The target is a bacterial HTH arsR-type domain-containing protein.

Target sequence: MNLQEMEKNSAKAVVLLKAMANERRLQILCMLHNQELSVGELCAKLELSQSALSQHLAWLRRDELVATRKEAQTVYYTLKSDQVKELIQTLHGLYCEVATA

Starting minibinder sequence: PSKDELMDEILEILKGFLGEVLDEEFKNFLREAQKSLSSKQLRDIIEGLQNSDKPEMAFGFLEEFLYQNVDGTEEEMEKRRKKLKKYLQ

Co-folded model of the target and the binder:
Amino acid sequence: MNLQEMEKNSAKAVVLLKAMANERRLQILCMLHNQELSVGELCAKLELSQSALSQHLAWLRRDELVATRKEAQTVYYTLKSDQVKELIQTLHGLYCEVATA
Amino acid sequence: PSKDELMDEILEILKGFLGEVLDEEFKNFLREAQKSLSSKQLRDIIEGLQNSDKPEMAFGFLEEFLYQNVDGTEEEMEKRRKKLKKYLQ
């Protein structure tokens, strides 16, 4: 890998890491681990207003970390980026699966 | 407050982010979206805009919230996103 390729890959990684470097956005991504959740389900699970949740989802969708699917009047969110799926699976294994109560 | 008054407040907040008058096509777009929204949803938009630090966050939030709450075909949704995209720079 030459320097130009390394700089390009680093820039992509930084975008991903910056999007994940917020407690609420990380929680959203973790909640979407291996599942699809509606806006209402995310609001309930995170105890966030739709307004607050929408700010975080806007960031995640802009950076292509999440995708949407609309069914009737309900919008569902899923993880989109393969990189975010692998990273979230790793974090989930380190923090969520080991910390079972 | 009436839905018209709430939308007037939304437009004023957006004008504050841009520092200039909103173009008429964009204002008409929001007035049409208003017809599909409740007063509670308009208040939620005001809350989201008030919690936004930068224009790109404010307009990004607005796009996401409208996508979630305003009905439309995929083509209509893309048209709405395109109108907002010029403010996301």
């Amino acid at each position: 890998m030459n320097l130009q390729e390394m700089e390009k890959n680093s820039a992509k990684a930084v975008v991903l890491l910056k999007a994940m470097a917020n407690e609420r956005r990380l929680q959203i991504l973790c909640m979407l681990h291996n599942q699809e959740l509606s806006v209402g389900e995310l609001c309930a699970k995170l105890e966030l207003s739709q307004s607050a949740l929408s700010q975080h989802l806007a960031w995640l969708r802009r950076d292509e970390l999440v995708a949407t699917r609309k069914e009737a009047q309900t919008v569902y969110y899923t993880l989109k980026s393969d990189q975010v799926k692998e990273l979230i699976q790793t974090l989930h294994g380190l923090y969520c699966e080991v910390a079972t109560a | 407050p009436s839905k018209d008054e709430l939308m007037d407040e939304i437009l004023e907040i957006l004008k504050g982010f841009l520092g200039e008058v909103l173009d008429e096509e964009f204002k008409n777009f929001l007035r049409e979206a208003q017809k599909s929204l409740s007063s509670k949803q308009l208040r939620d938009i005001i809350e989201g805009l008030q919690n936004s630090d930068k224009p790109e966050m404010a307009f990004g939030f607005l796009e996401e919230f409208l996508y979630q709450n305003v009905d439309g075909t995929e083509e209509e949704m893309e048209k709405r996103r395109k109108k907002l995209k010029k403010y996301l720079q």

Every structure and outcome here is a computed prediction, and none rests on a binding measurement.

## Trial 1: Y67F and G72P

What happens if the starting binder takes Y67F in helix 4 and G72P in the following loop?

Prediction: The design ranks far worse, and the start remains the running best. Y67 lay against target T68 and V75, hydrogen bonding to T68 and, through a backbone bond, to K70. G72 only grazed target K70. The variant cannot be placed reliably. Phenylalanine lacks tyrosine's hydroxyl and proline restricts the backbone, so either could be responsible.

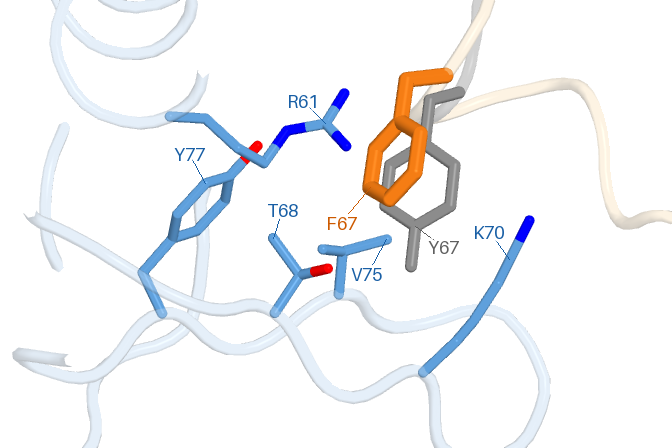
Y67F laid onto the earlier pose near target T68, K70 and V75, with the old side chain gray, the new one orange and target residues blue. In every panel, a dashed line is a polar contact in that particular model; some don't hold up in repeat predictions, and the text doesn't count them.

## Trial 2: E64K and D71E

How does the binder fare with E64K in helix 4 and D71E in the loop?

Prediction: It is far less likely to bind, by the model, so neither replacement is kept. E64 formed a salt bridge with target R61 and a hydrogen bond with Y77, while D71 rested on target Q73. No dependable pose emerges. A positive lysine facing arginine is a plausible cause, though the longer loop side chain may contribute.

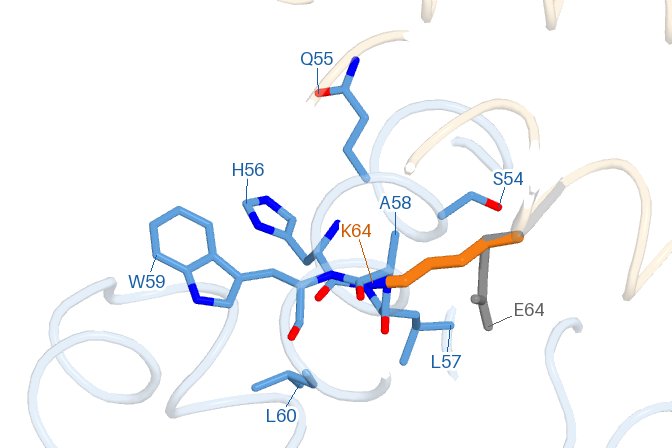
E64K laid onto the earlier pose near target S54, L57 and A58.

## Trial 3: F65Y and Q68F

What follows from F65Y and Q68F, both in binder helix 4?

Prediction: The modelled interaction gets much weaker, and the start stays ahead. F65 leaned on target Q50 and S54. Q68 touched target V39 and hydrogen bonded to Q50, S54 and Y77. The variant's placement is uncertain. A phenyl ring cannot reproduce the hydrogen bonds of glutamine's amide, and the added hydroxyl at 65 may also need room.

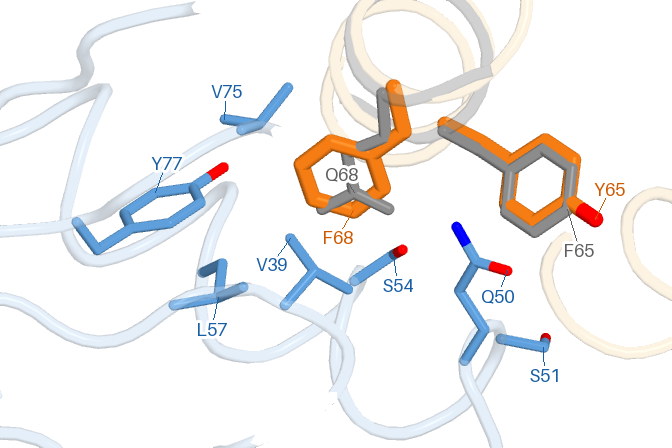
Q68F and F65Y beside target V39, Q50, S54 and Y77.

## Trial 4: E47R and R81Q

Where do E47R in helix 3 and R81Q in helix 5 leave the binder?

Prediction: It ranks worse, and both are dropped. E47 brushed target S49 and S51, whereas R47 makes no lasting contact. Q81 removes a positive charge near target R61 and only skims that residue. Such relief should be favorable, but it may be outweighed: binder S52 also loses its hydrogen bond to target Q55.

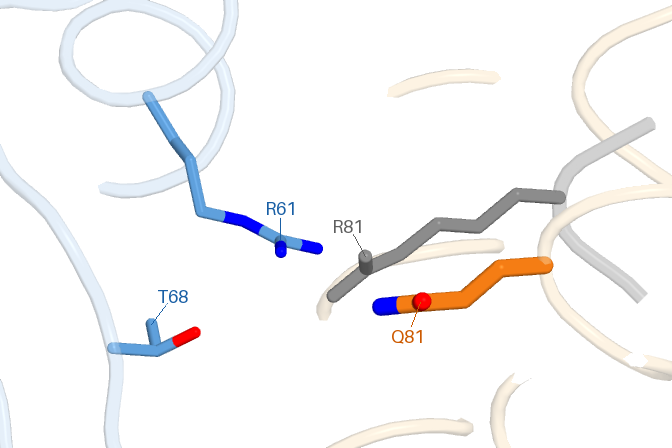
R81Q with target R61 and T68.

## Trial 5: D71N and T73V

What is the effect of D71N in the binder's loop with T73V in helix 5?

Prediction: The design ranks better and becomes the running best. D71 rested on target Q73, while neutral N71 just reaches target K70. Position 73 of the binder has no stable contact before or after. Elsewhere, binder Y67 gains packing against target R61 and K70, binder M77 leaves K70, and binder R81 no longer sits near R61. The benefit may therefore come indirectly, through the settling of neighboring residues.

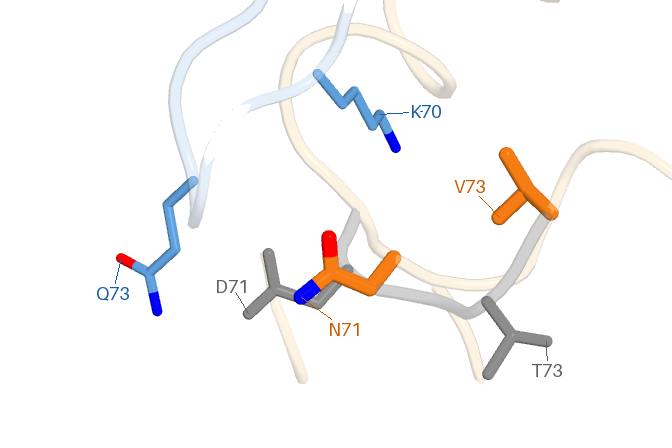
D71N and T73V with target K70 and Q73.

## Trial 6: G48S and F61Q

How does this running best respond to G48S in helix 3 and F61Q in helix 4?

Prediction: Binding becomes far less likely, by the model, and the pair is discarded. G48 offered backbone hydrogen bonding to the target helix carrying S51 and Q55, and F61 covered target S51, S54 and Q55. The model finds no convincing arrangement for the variant. Serine may crowd a close approach, while glutamine gives up the ring's broad surface.

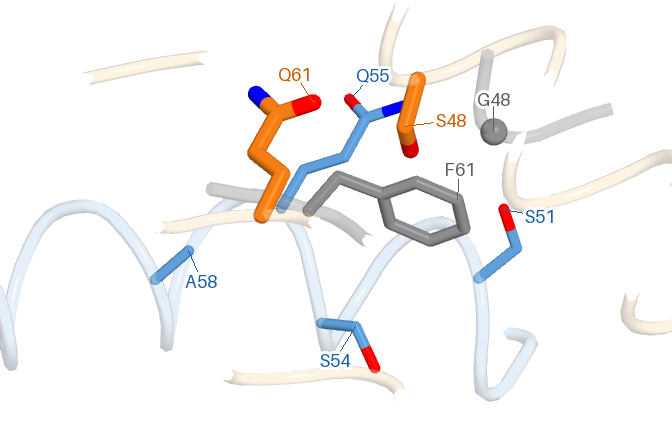
F61Q and G48S beside target S51, S54, Q55 and A58.

## Trial 7: N51H and F61V

What about N51H in binder helix 3 together with F61V?

Prediction: This variant ranks far worse, leaving the running best unchanged. N51 had only a glancing contact with target Q55, so the loss of a reliable pose points more naturally to F61V, although it is not isolated. Valine is hydrophobic, but probably too short to span target S51, S54 and Q55 as the ring did.

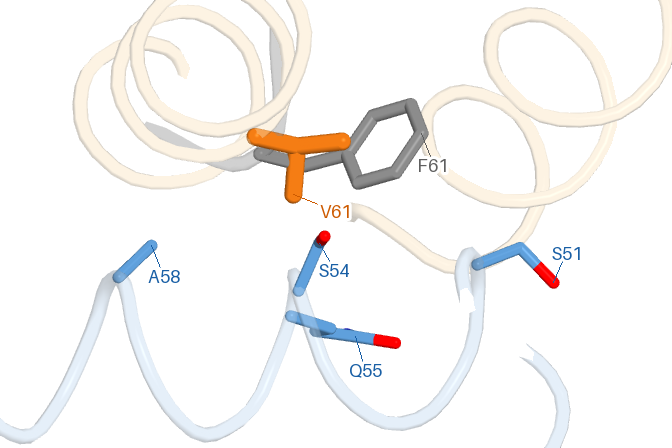
F61V beside target S51, S54, Q55 and A58.

## Trial 8: E56K and G60D

What comes of E56K and G60D in binder helix 4?

Prediction: The modelled interaction gets stronger, and both replacements are carried forward. E56 had no persistent contact, and K56 lightly touches target R62. G60 only grazed target A58, whereas D60 lies against R62. An acidic side chain suits an arginine neighbor, though no salt bridge is seen. Aspartate may simply fill space that glycine left empty, and the credit belongs to the pair.

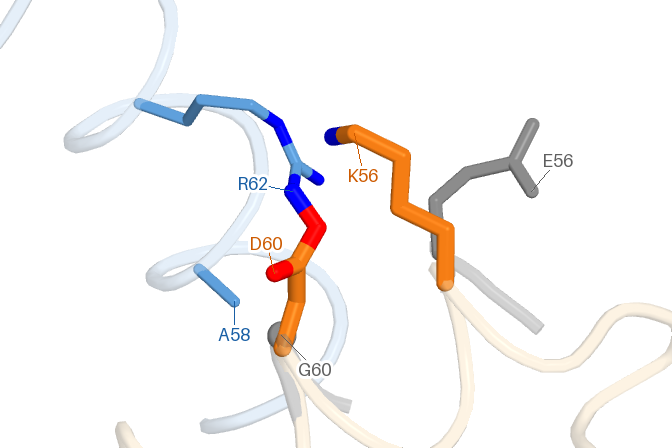
G60D and E56K with target A58 and R62.

## Trial 9: D44H and D60E

How do D44H in helix 3 and D60E in helix 4 affect the binder?

Prediction: The design ranks far worse, and trial 8 remains the running best. D44 was only just touching target S51, and H44 settles against target Q50. The longer E60 turns D60's packing into a salt bridge with target R62, and binder R81 no longer brings its like charge near R62. These changes look favorable, so the contacts do not explain the result.

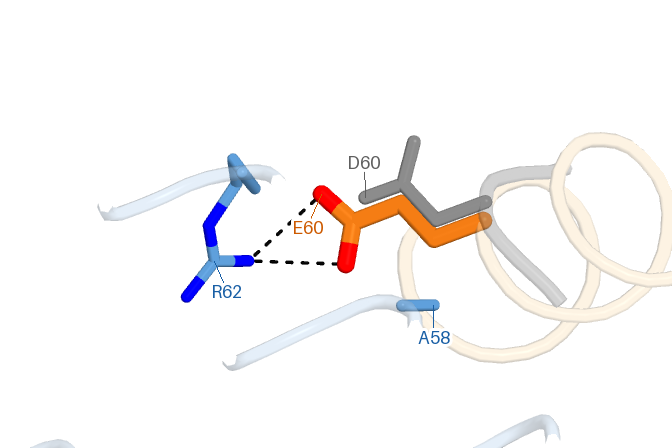
D60E with target A58 and R62.

## Trial 10: E64D and F65L

What if binder helix 4 takes E64D and F65L?

Prediction: The modelled interaction gets weaker, so neither is retained. D64 keeps the salt bridge to target R61 and the hydrogen bond to Y77, but packs against S54 instead of L57, A58 and R61. L65 touches target S51 and S54 as well as F65's partner, Q50.

The pose shifts. Binder N51 gains a hydrogen bond to target Q55 as G48 and S52 lose theirs. Binder D53 pairs with target R62 as D60 leaves it, and binder K56 approaches the like-charged target R61. The smaller side chains may draw the binder into a poorer fit.

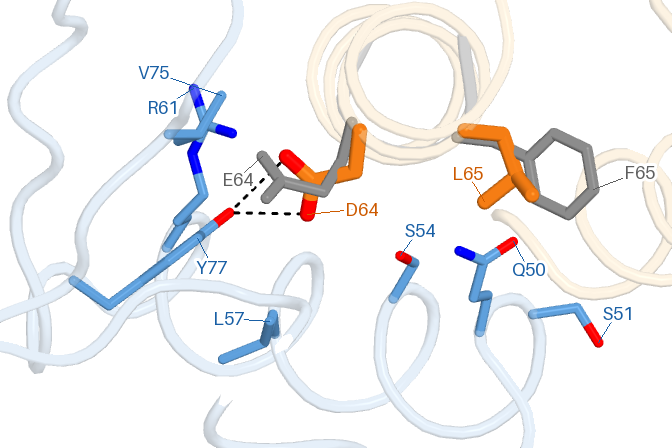
E64D and F65L near target Q50, S54, R61 and Y77, with the old binder laid onto the new pose.

## Trial 11: G48A and E74F

How does the binder do with G48A in helix 3 and E74F in helix 5?

Prediction: It is less likely to bind, by the model, and the running best stands. G48's backbone hydrogen bond to target Q55 fades to a faint touch, and binder S52 loses its bond to Q55 too. F74 trades E74's salt bridge with target K70 for packing against R61. Binder E63 gains a salt bridge to target R61, and F65 extends to target S51 and S54, apparently without making up for the losses.

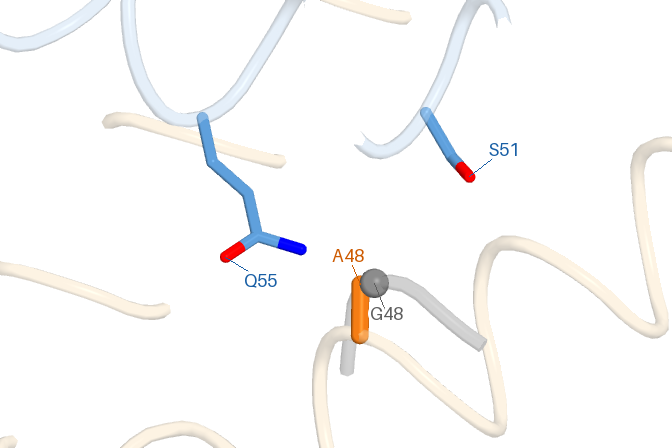
G48A beside target S51 and Q55.

## Trial 12: E64Q and Y67W

What results from E64Q and Y67W in binder helix 4?

Prediction: The ranking is far worse, and both are set aside. The model cannot settle on a pose. Glutamine has E64's length but lacks the charge for its salt bridge with target R61. Tryptophan may be too bulky where Y67 nestled against target T68, K70 and V75. The two effects cannot be separated here.

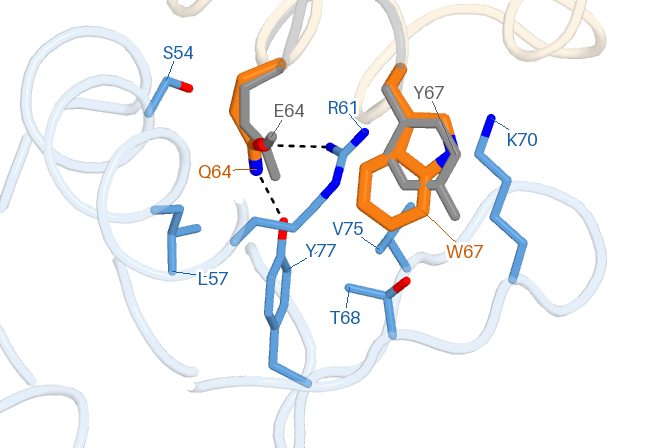
E64Q and Y67W near target R61, T68, K70 and Y77.

## Trial 13: D60T and E64F

What do D60T and E64F do in the same binder helix?

Prediction: The modelled interaction becomes much weaker, and trial 8 still leads. D60 lay against target R62, and E64 bonded with target R61 and Y77. The variant has no trustworthy placement. Removing both acids probably leaves the helix poorly matched to the arginines, and phenylalanine also cannot keep E64's hydrogen bond.

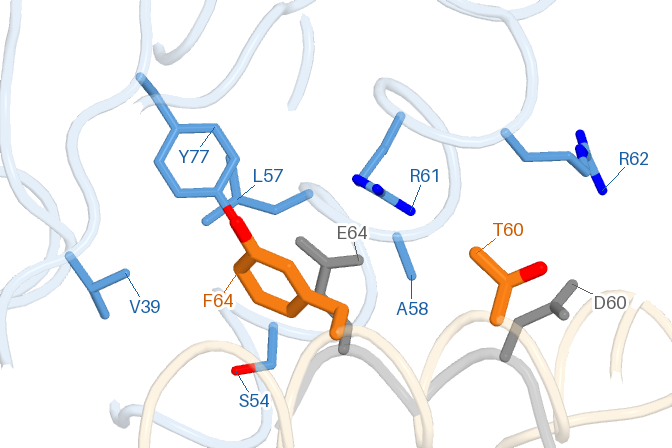
E64F and D60T near target R61, R62 and Y77.

## Trial 14: M57Q and Y67H

How does the design fare with M57Q and Y67H in helix 4?

Prediction: It is more likely to bind, by the model, and becomes the running best. M57 merely brushed target Q55, while Q57 hydrogen bonds to it. H67 preserves Y67's hydrogen bond to target T68, its backbone bond to K70 and its packing against both, and now rests on R61 instead of V75. The new amide bond, the compact polar ring or both may account for the gain.

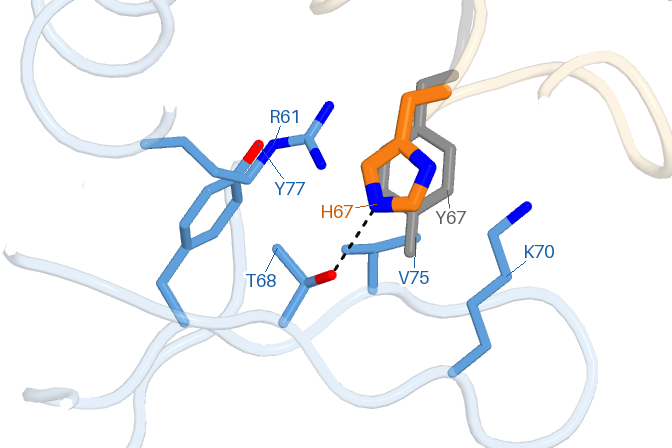
Y67H with target R61, T68, K70 and V75.

## Trial 15: E47S and E63Q

What changes with E47S in binder helix 3 and E63Q in helix 4?

Prediction: The design ranks about the same, and the replacements are not carried forward. E47's packing against target S51 dwindles to a light touch. Q63 loses E63's salt bridge with target R62 and only skims R61 and R62. Meanwhile, binder E78 pairs with R62, and binder E74 switches from target K70 to R61. Neighboring acids seem able to compensate.

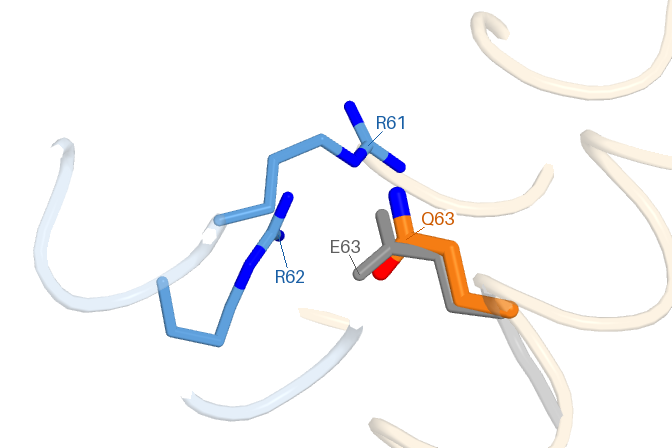
E63Q with target R61 and R62.

## Trial 16: F61S and F65L

Where do F61S and F65L in helix 4 take the binder?

Prediction: It ranks far worse, and the running best holds. F61 covered target S51, S54 and Q55, but S61 scarcely reaches Q55. L65 contacts target S54 rather than Q50. Binder D44 and G48 lose their backbone hydrogen bonds to target S51, although E47 gains a hydrogen bond there and E64 gains packing against S54. The rings may help seat the binder so that those backbone bonds can form.

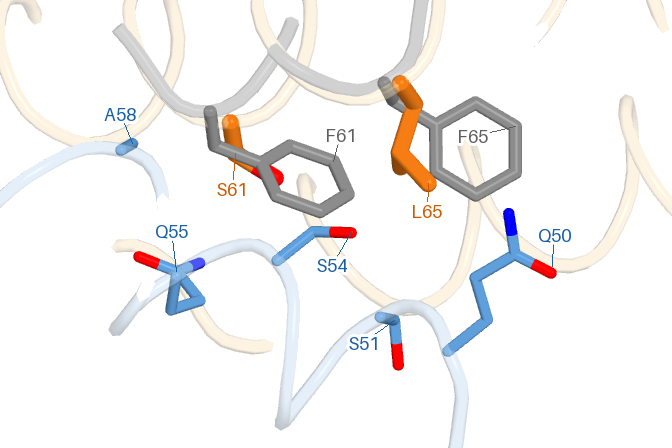
F61S and F65L beside target Q50, S51, S54 and Q55.

## What the target wants from a binder

The overall best is the design from trial 14, which carries E56K, M57Q, G60D, Y67H, D71N and T73V. It ranks far better than the start, and its interface is predicted with confidence.

Final sequence: PSKDELMDEILEILKGFLGEVLDEEFKNFLREAQKSLSSKQLRDIIEGLQNSDKPKQAFDFLEEFLHQNVNGVEEEMEKRRKKLKKYLQ

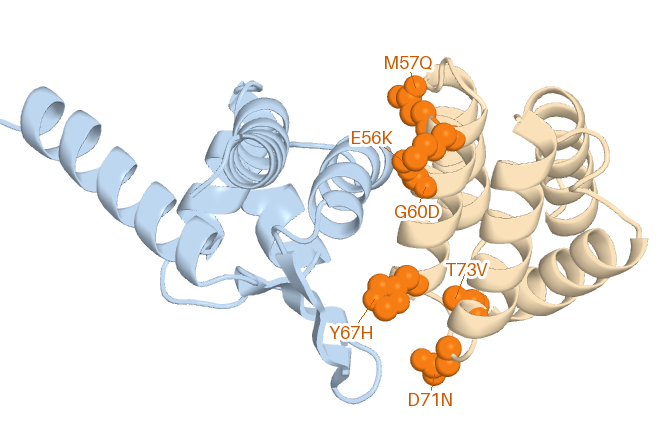
The whole final complex, with the target pale blue, the binder pale orange and side chains that differ from the start as orange spheres.

Binder helix 4 carries most of the interface, supported by helix 3. Every replacement came with a partner, so preferences at single positions are inferences.

Along target Q50 to Q55, the predictions favor broad rings at binder F61 and F65, and glycine at 48 for close backbone hydrogen bonding. Binder S52 and Q57 supply polar partners for target Q55, while the amide of Q68 serves target Q50, S54 and Y77.

At target R61 and R62, the predictions favor acidic partners. Binder E64 combines charge and reach, and every variant that altered it ranked worse. Aspartate is the best-supported choice at binder position 60, while E63 appears replaceable. Beside target T68 and K70, a polar ring such as binder H67 is favored, with binder E74 pairing with K70.

The predictions argue against shrinking binder F61 or F65, adding a side chain at 48, removing or reversing the charge at 64, and placing phenylalanine or tryptophan at 67 or phenylalanine at 68. An extra salt bridge does not by itself assure a better ranking.